Reshaping a nanobody against a Poribacteria DUF433 protein

The target was a DUF433 domain-containing protein from a Poribacteria bacterium, possibly just one domain of it.

Target sequence: MKKSMNKVNKMPKRTYKRVNLGKYIVADPYICHGKPTFKGTRKMVHCLIEAFESGFSIDELVDEAELPRAAIVEAIELAAKAVKKYYSVPYPKPKPIEEVIKEEAASSGGVTAGDKG

Starting nanobody (VHH, 124 residues): QVQLQESGGGLVQAGGSLRLSCAASGRLLFTQAMGWFRQAPGKEREFVATVDWKGGSTVYADFVKGRFTLSRDNAKNMVYLQMNSLKPEDTAVYYCGAGLDDELNVDEDDYDYWGQGTQVTVSS

Numbering is sequential along each chain, not by an antibody scheme. The site combined a largely hydrophobic patch (target C47, L48, A65), an acidic edge (D63, E64, E66) and basic loops (H33, K35, R42, K43). The binder's CDR1 covered the patch and the acidic edge, while CDR3 lay along the loops. All structures and binding effects here were computed, not measured in a lab. Each step made substitutions in the parent sequence, meaning the best design up to that point.

1. The L28Y, F30Y, L100T variant was predicted to bind far less tightly than the parent sequence, here the starting design. Binder F30 had rested against target K43, C47, L48 and A65, L100 against R42, and L28 had grazed E64. The variant had no reliable pose. A tyrosine hydroxyl may suit that greasy patch poorly, but the substitutions could not be separated.

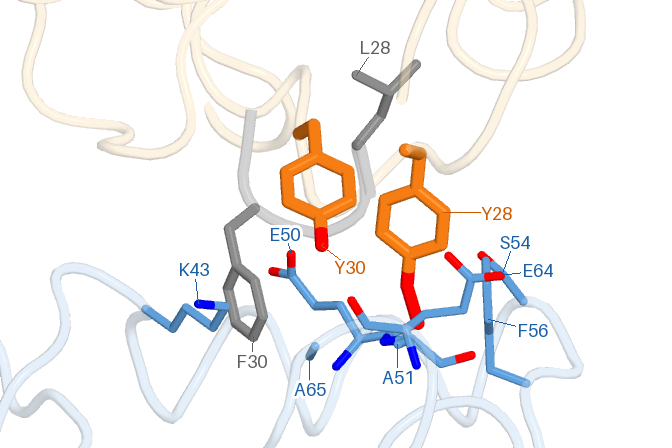
F30Y and L28Y near target K43, E64 and A65, with old side chains gray, new ones orange and target residues blue. Only one of the repeated predictions is pictured each time, with dashes for its possible hydrogen bonds; only those that persist from model to model count as bonds in the text.

2. Modelling L29Q, F30K, N105F and D107F suggested much poorer binding. No trustworthy placement emerged. Binder L29 had lain against target E64 and A65, beside F30, so making both polar plausibly removed CDR1's hydrophobic footing. N105 had only brushed target H33, and D107 had touched K3.

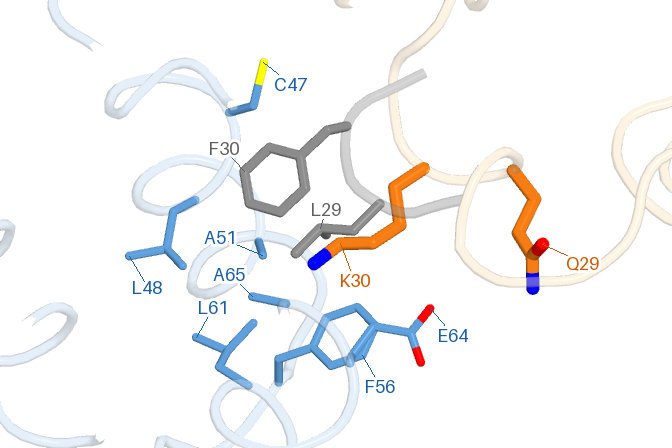
F30K and L29Q, overlaid on the earlier design's pose, near target C47, L48, F56 and A65.

3. Here is what L29I, T31V, E103Q and D110Q did: they raised predicted affinity. I29 kept target E64 and A65 and added A51 and F56, suggesting that its branching fitted the patch better. Q110 gained a backbone hydrogen bond to target R42, Q103 stayed against H33, and V31 made no lasting contact. Although binder D102 lost its hydrogen bond to target H46, the whole set became the parent sequence.

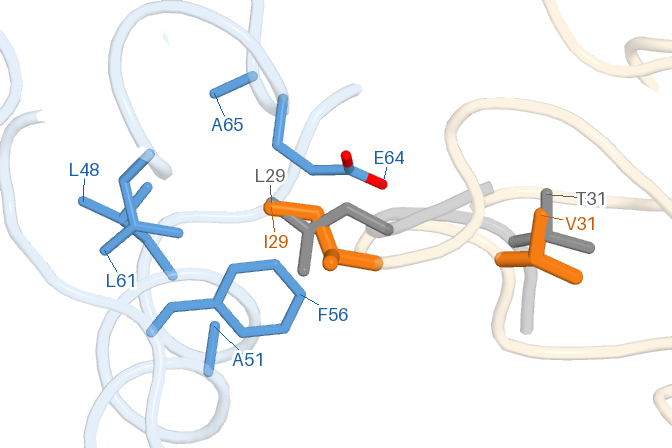
L29I and T31V with target A51, F56, E64 and A65.

4. R27K, G55R and N105E together were affinity-enhancing in the prediction. Like the arginine, K27 formed salt bridges with target D63 and E66, and R55 stayed clear of the target. E105 turned a glancing touch on target H33 into packing and a hydrogen bond, and binder D102 recovered its bond to H46. That firmer hold on the histidines was a plausible reason, and these substitutions were carried forward.

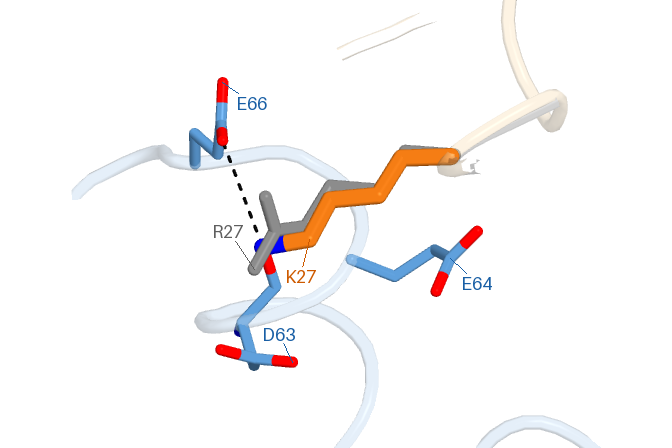
R27K beside target D63, E64 and E66.

5. With L28F, D101G, D107I and D112L, the binder was expected to hold the target much more loosely. G101 gave up the aspartate's hydrogen bond to target H33 and salt bridge to K35, and L112 lost the salt bridge to R42. F28 lacked L28's backbone bond to target E64, while position 107 made no steady contact either way. Stripping acids from opposite the basic loops was the likeliest cost.

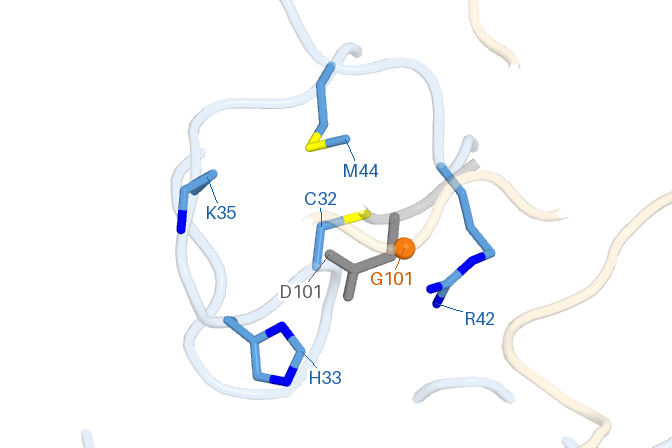
D101G facing target C32, H33, K35 and R42.

6. Set against F30E, Q32W and D101H, the parent sequence was predicted to be by far the better binder. The variant could not be placed with confidence. It put a charge where F30 had filled the hydrophobic patch, added bulk where binder Q32 had met target M44 and C47, and removed the acid paired with K35. Any of these could have mattered.

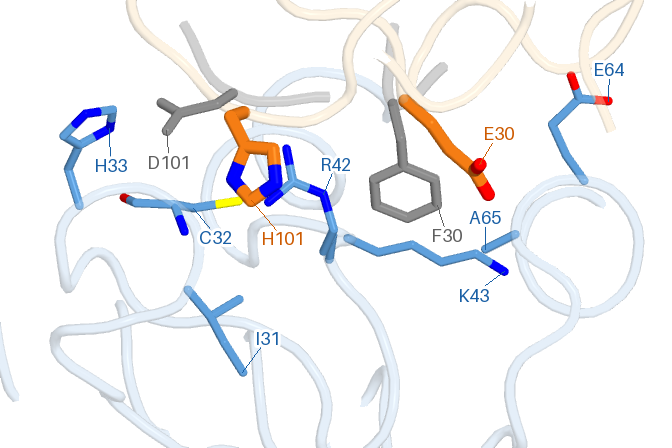
F30E and D101H, superimposed on the earlier design's pose, near target H33, R42, K43 and A65.

7. The G26K, D101E, E105D variant bound less tightly than the parent sequence in the model. The longer E101 paired with target R42 instead of K35, and the shorter D105 no longer reached H33, so acid length appeared to matter. K26 gained bonds to target D63 and E66, but binder K27 lost its bonds to D63, making this largely a trade.

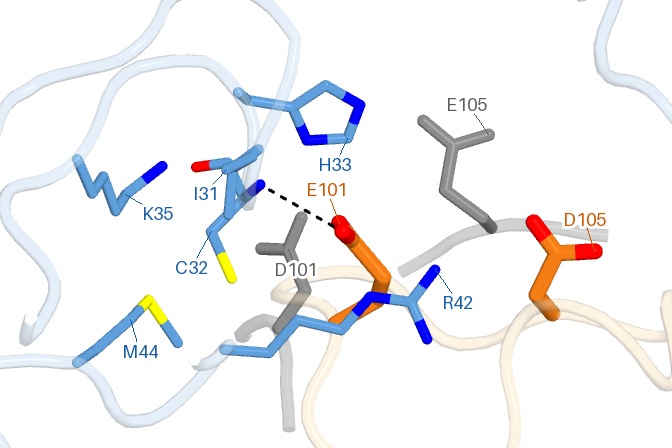
D101E and E105D around target H33, K35 and R42.

8. The calculation for G26L, F30L and E105N pointed to much poorer binding. L30 kept most of the phenylalanine's contacts but missed target F38, N105 lost the hydrogen bond to H33, and L26 found no steady partner. The H33 loss may have contributed, though these modest changes did not fully explain so large a drop.

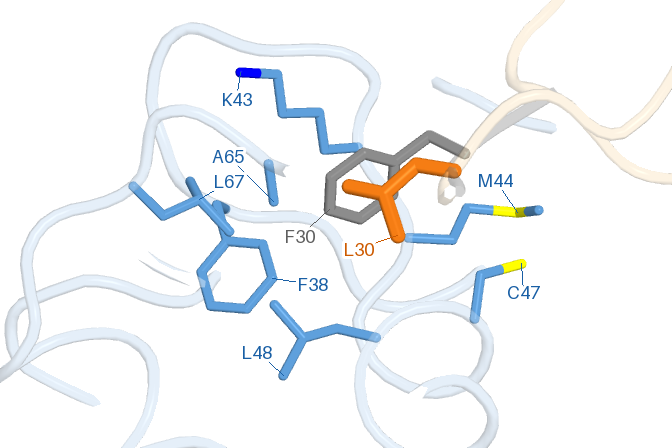
F30L among target F38, K43, C47, L48 and A65.

9. Introducing L28F, F30T, D101I and D109G lowered predicted affinity sharply. No dependable pose was found. Threonine was probably too small and polar to replace F30, and isoleucine could not reproduce D101's bonds to target H33 and K35. Binder L28's link to E64 had been through the backbone, and D109 had only skimmed target S4.

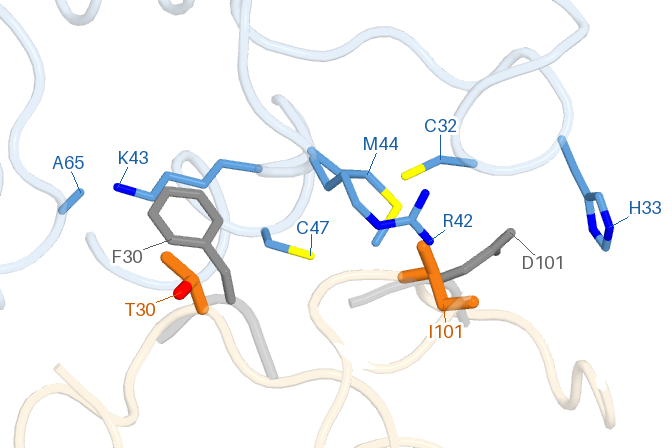
F30T and D101I near target H33, K43, C47 and A65.

10. I29L, Q103E and D112W were, as a set, computed to be strongly affinity-reducing. Going back to leucine at 29 gave up target A51 and F56, and binder F30 slipped off F38. W112 still leaned on target R42 but could not form a salt bridge, while E103 stayed on H33. Both packing and charge pairing seemed to suffer.

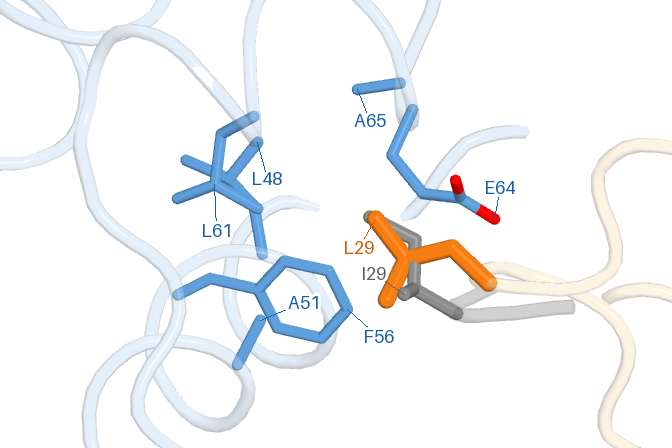
I29L with target A51, F56, E64 and A65.

11. As for G26R, D101Y and D112F, the model had this variant binding much more loosely. R26 bonded to target D63 and E64, again as binder K27 let go of D63. Y101 lost steady contact, and F112 kept only packing against target R42. Aromatic rings apparently could not stand in for the aspartates opposite the basic loops.

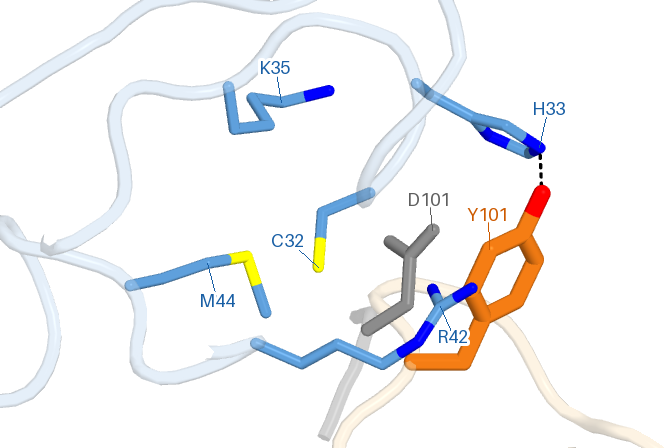
D101Y opposite target C32, H33, K35 and R42.

12. With D102R alone, the parent sequence remained much the better binder by prediction. The aspartate had formed a salt bridge with target K35, hydrogen-bonded to H46 and rested on M44. Arginine lost all of that and merely brushed H33. This single substitution isolated the position's importance, and a long positive side chain was probably unwelcome beside K35.

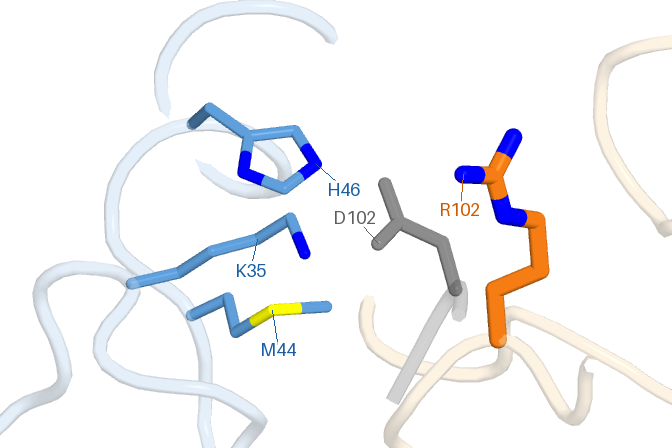
D102R next to target K35, M44 and H46.

13. The F30L variant was predicted to bind about as tightly as the parent sequence, which was retained. Leucine missed target F38 but still covered K43, C47, L48 and A65, so hydrophobic bulk seemed to matter more than a ring. By inference, the drop in step 8 came from G26L, E105N or the combination.

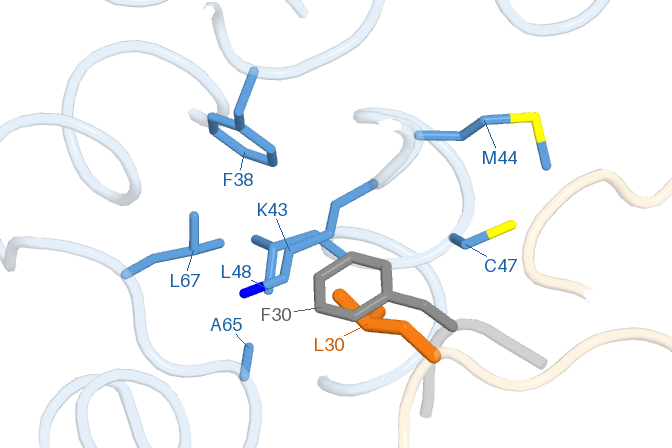
F30L beside target F38, C47, L48 and A65.

14. Modelling F30V, D107L and D109E suggested far weaker binding. Valine touched target K43 and A65 but fell short of F38, C47 and L48. Binder positions 107 and 109 had little or no contact before or after, so an underfilled patch was the most likely explanation.

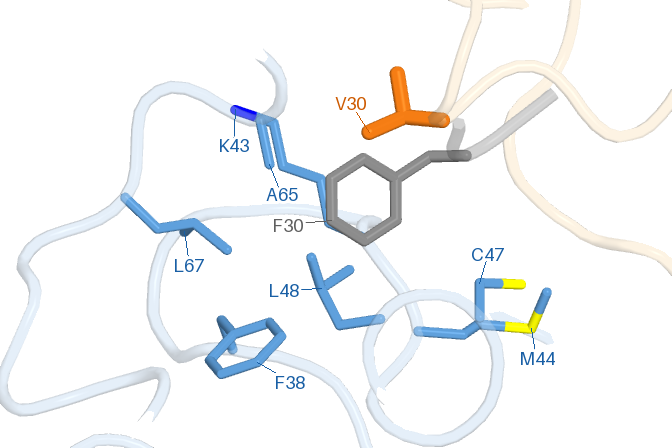
F30V with target F38, K43, C47, L48 and A65.

15. The effect of D102Y, Q103R and D109Y was to lower predicted affinity. Y102 only grazed target K35 and M44, without the salt bridge or the bond to H46. R103 gained a hydrogen bond to target H33, evidently too little to compensate, and Y109 had no lasting contact. The result agreed with a preference for aspartate at 102.

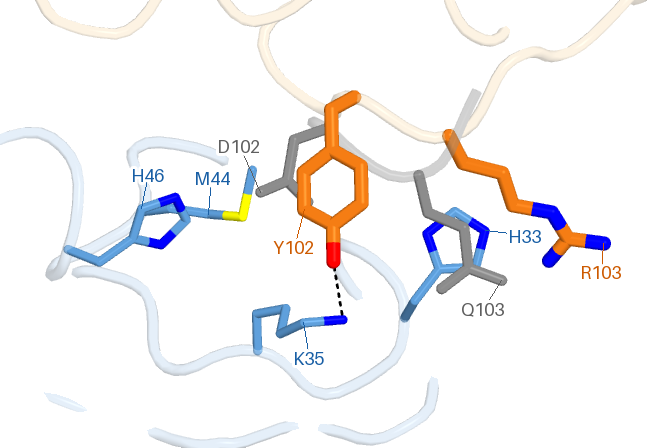
D102Y and Q103R near target H33, K35, M44 and H46.

16. F30A, Q32F and L100Y came out as heavily affinity-reducing in the model. Of the old F30 contacts, alanine kept only target K43, and binder F32 scarcely reached C47 and E50. Y100 added target K43 to its packing on R42, which apparently could not offset the emptied patch.

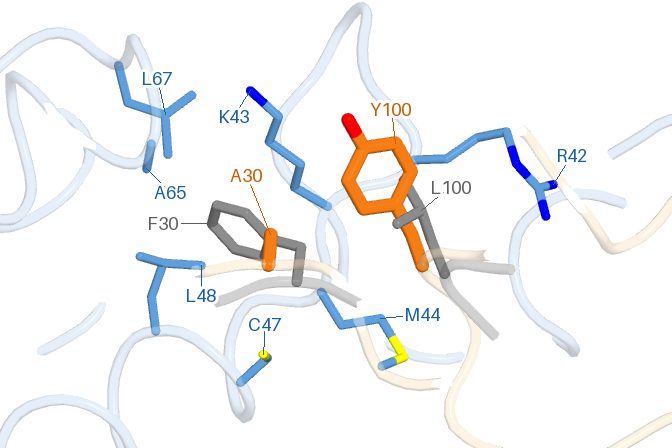
F30A and L100Y with target R42, K43, C47 and L48.

17. With W53L, the binder was expected to grip the target more tightly. Neither tryptophan nor leucine at this CDR2 position made steady contact with the target, so the contacts did not explain the gain. An indirect effect on loop shape was possible. The substitution was kept.

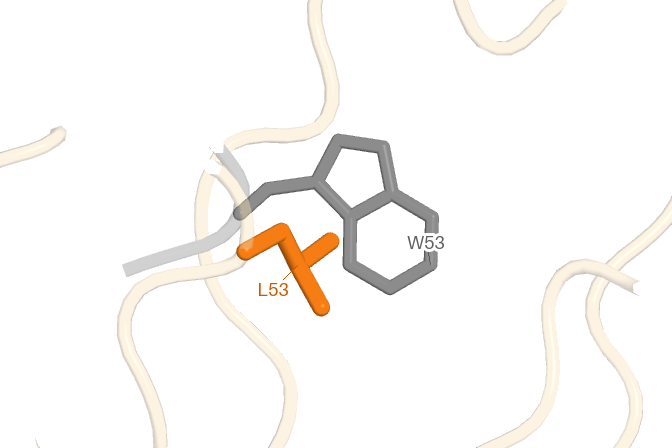
W53L, with no target residue close enough to be drawn.

The best design overall came from step 17 and carried R27K, L29I, T31V, W53L, G55R, E103Q, N105E and D110Q. It was predicted to bind far better than the starting nanobody, with a confidently modelled interface.

Final sequence: QVQLQESGGGLVQAGGSLRLSCAASGKLIFVQAMGWFRQAPGKEREFVATVDLKRGSTVYADFVKGRFTLSRDNAKNMVYLQMNSLKPEDTAVYYCGAGLDDQLEVDEDQYDYWGQGTQVTVSS

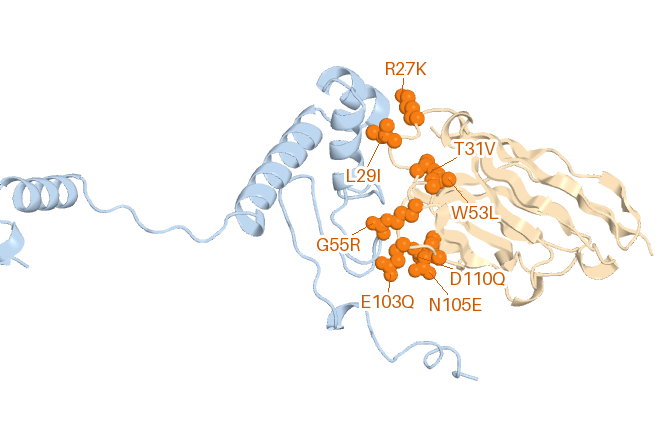
The final complex, with the target pale blue, the binder pale orange and side chains that differ from the start as orange spheres.

The predictions favored a hydrophobic CDR1 flanked by matched charges. Binder position 30 wanted phenylalanine or leucine against target C47, L48 and A65, and isoleucine at 29 extended the packing to A51 and F56. A positive side chain at 27 paired with target D63 and E66, and binder K54 with E50. In CDR3, the models favored aspartates at 101 and 102 for target H33, K35 and H46, glutamate at 105 for H33, and aspartate at 112, helped by glutamine at 110, for R42.

The things to avoid, by the same predictions, were small, polar or charged residues at binder position 30, replacing those CDR3 acids, and an extra positive charge at 26, which mostly took over K27's role. The clearest evidence concerned D102 and the tolerance for leucine at 30, since the other interface preferences were inferred from grouped substitutions.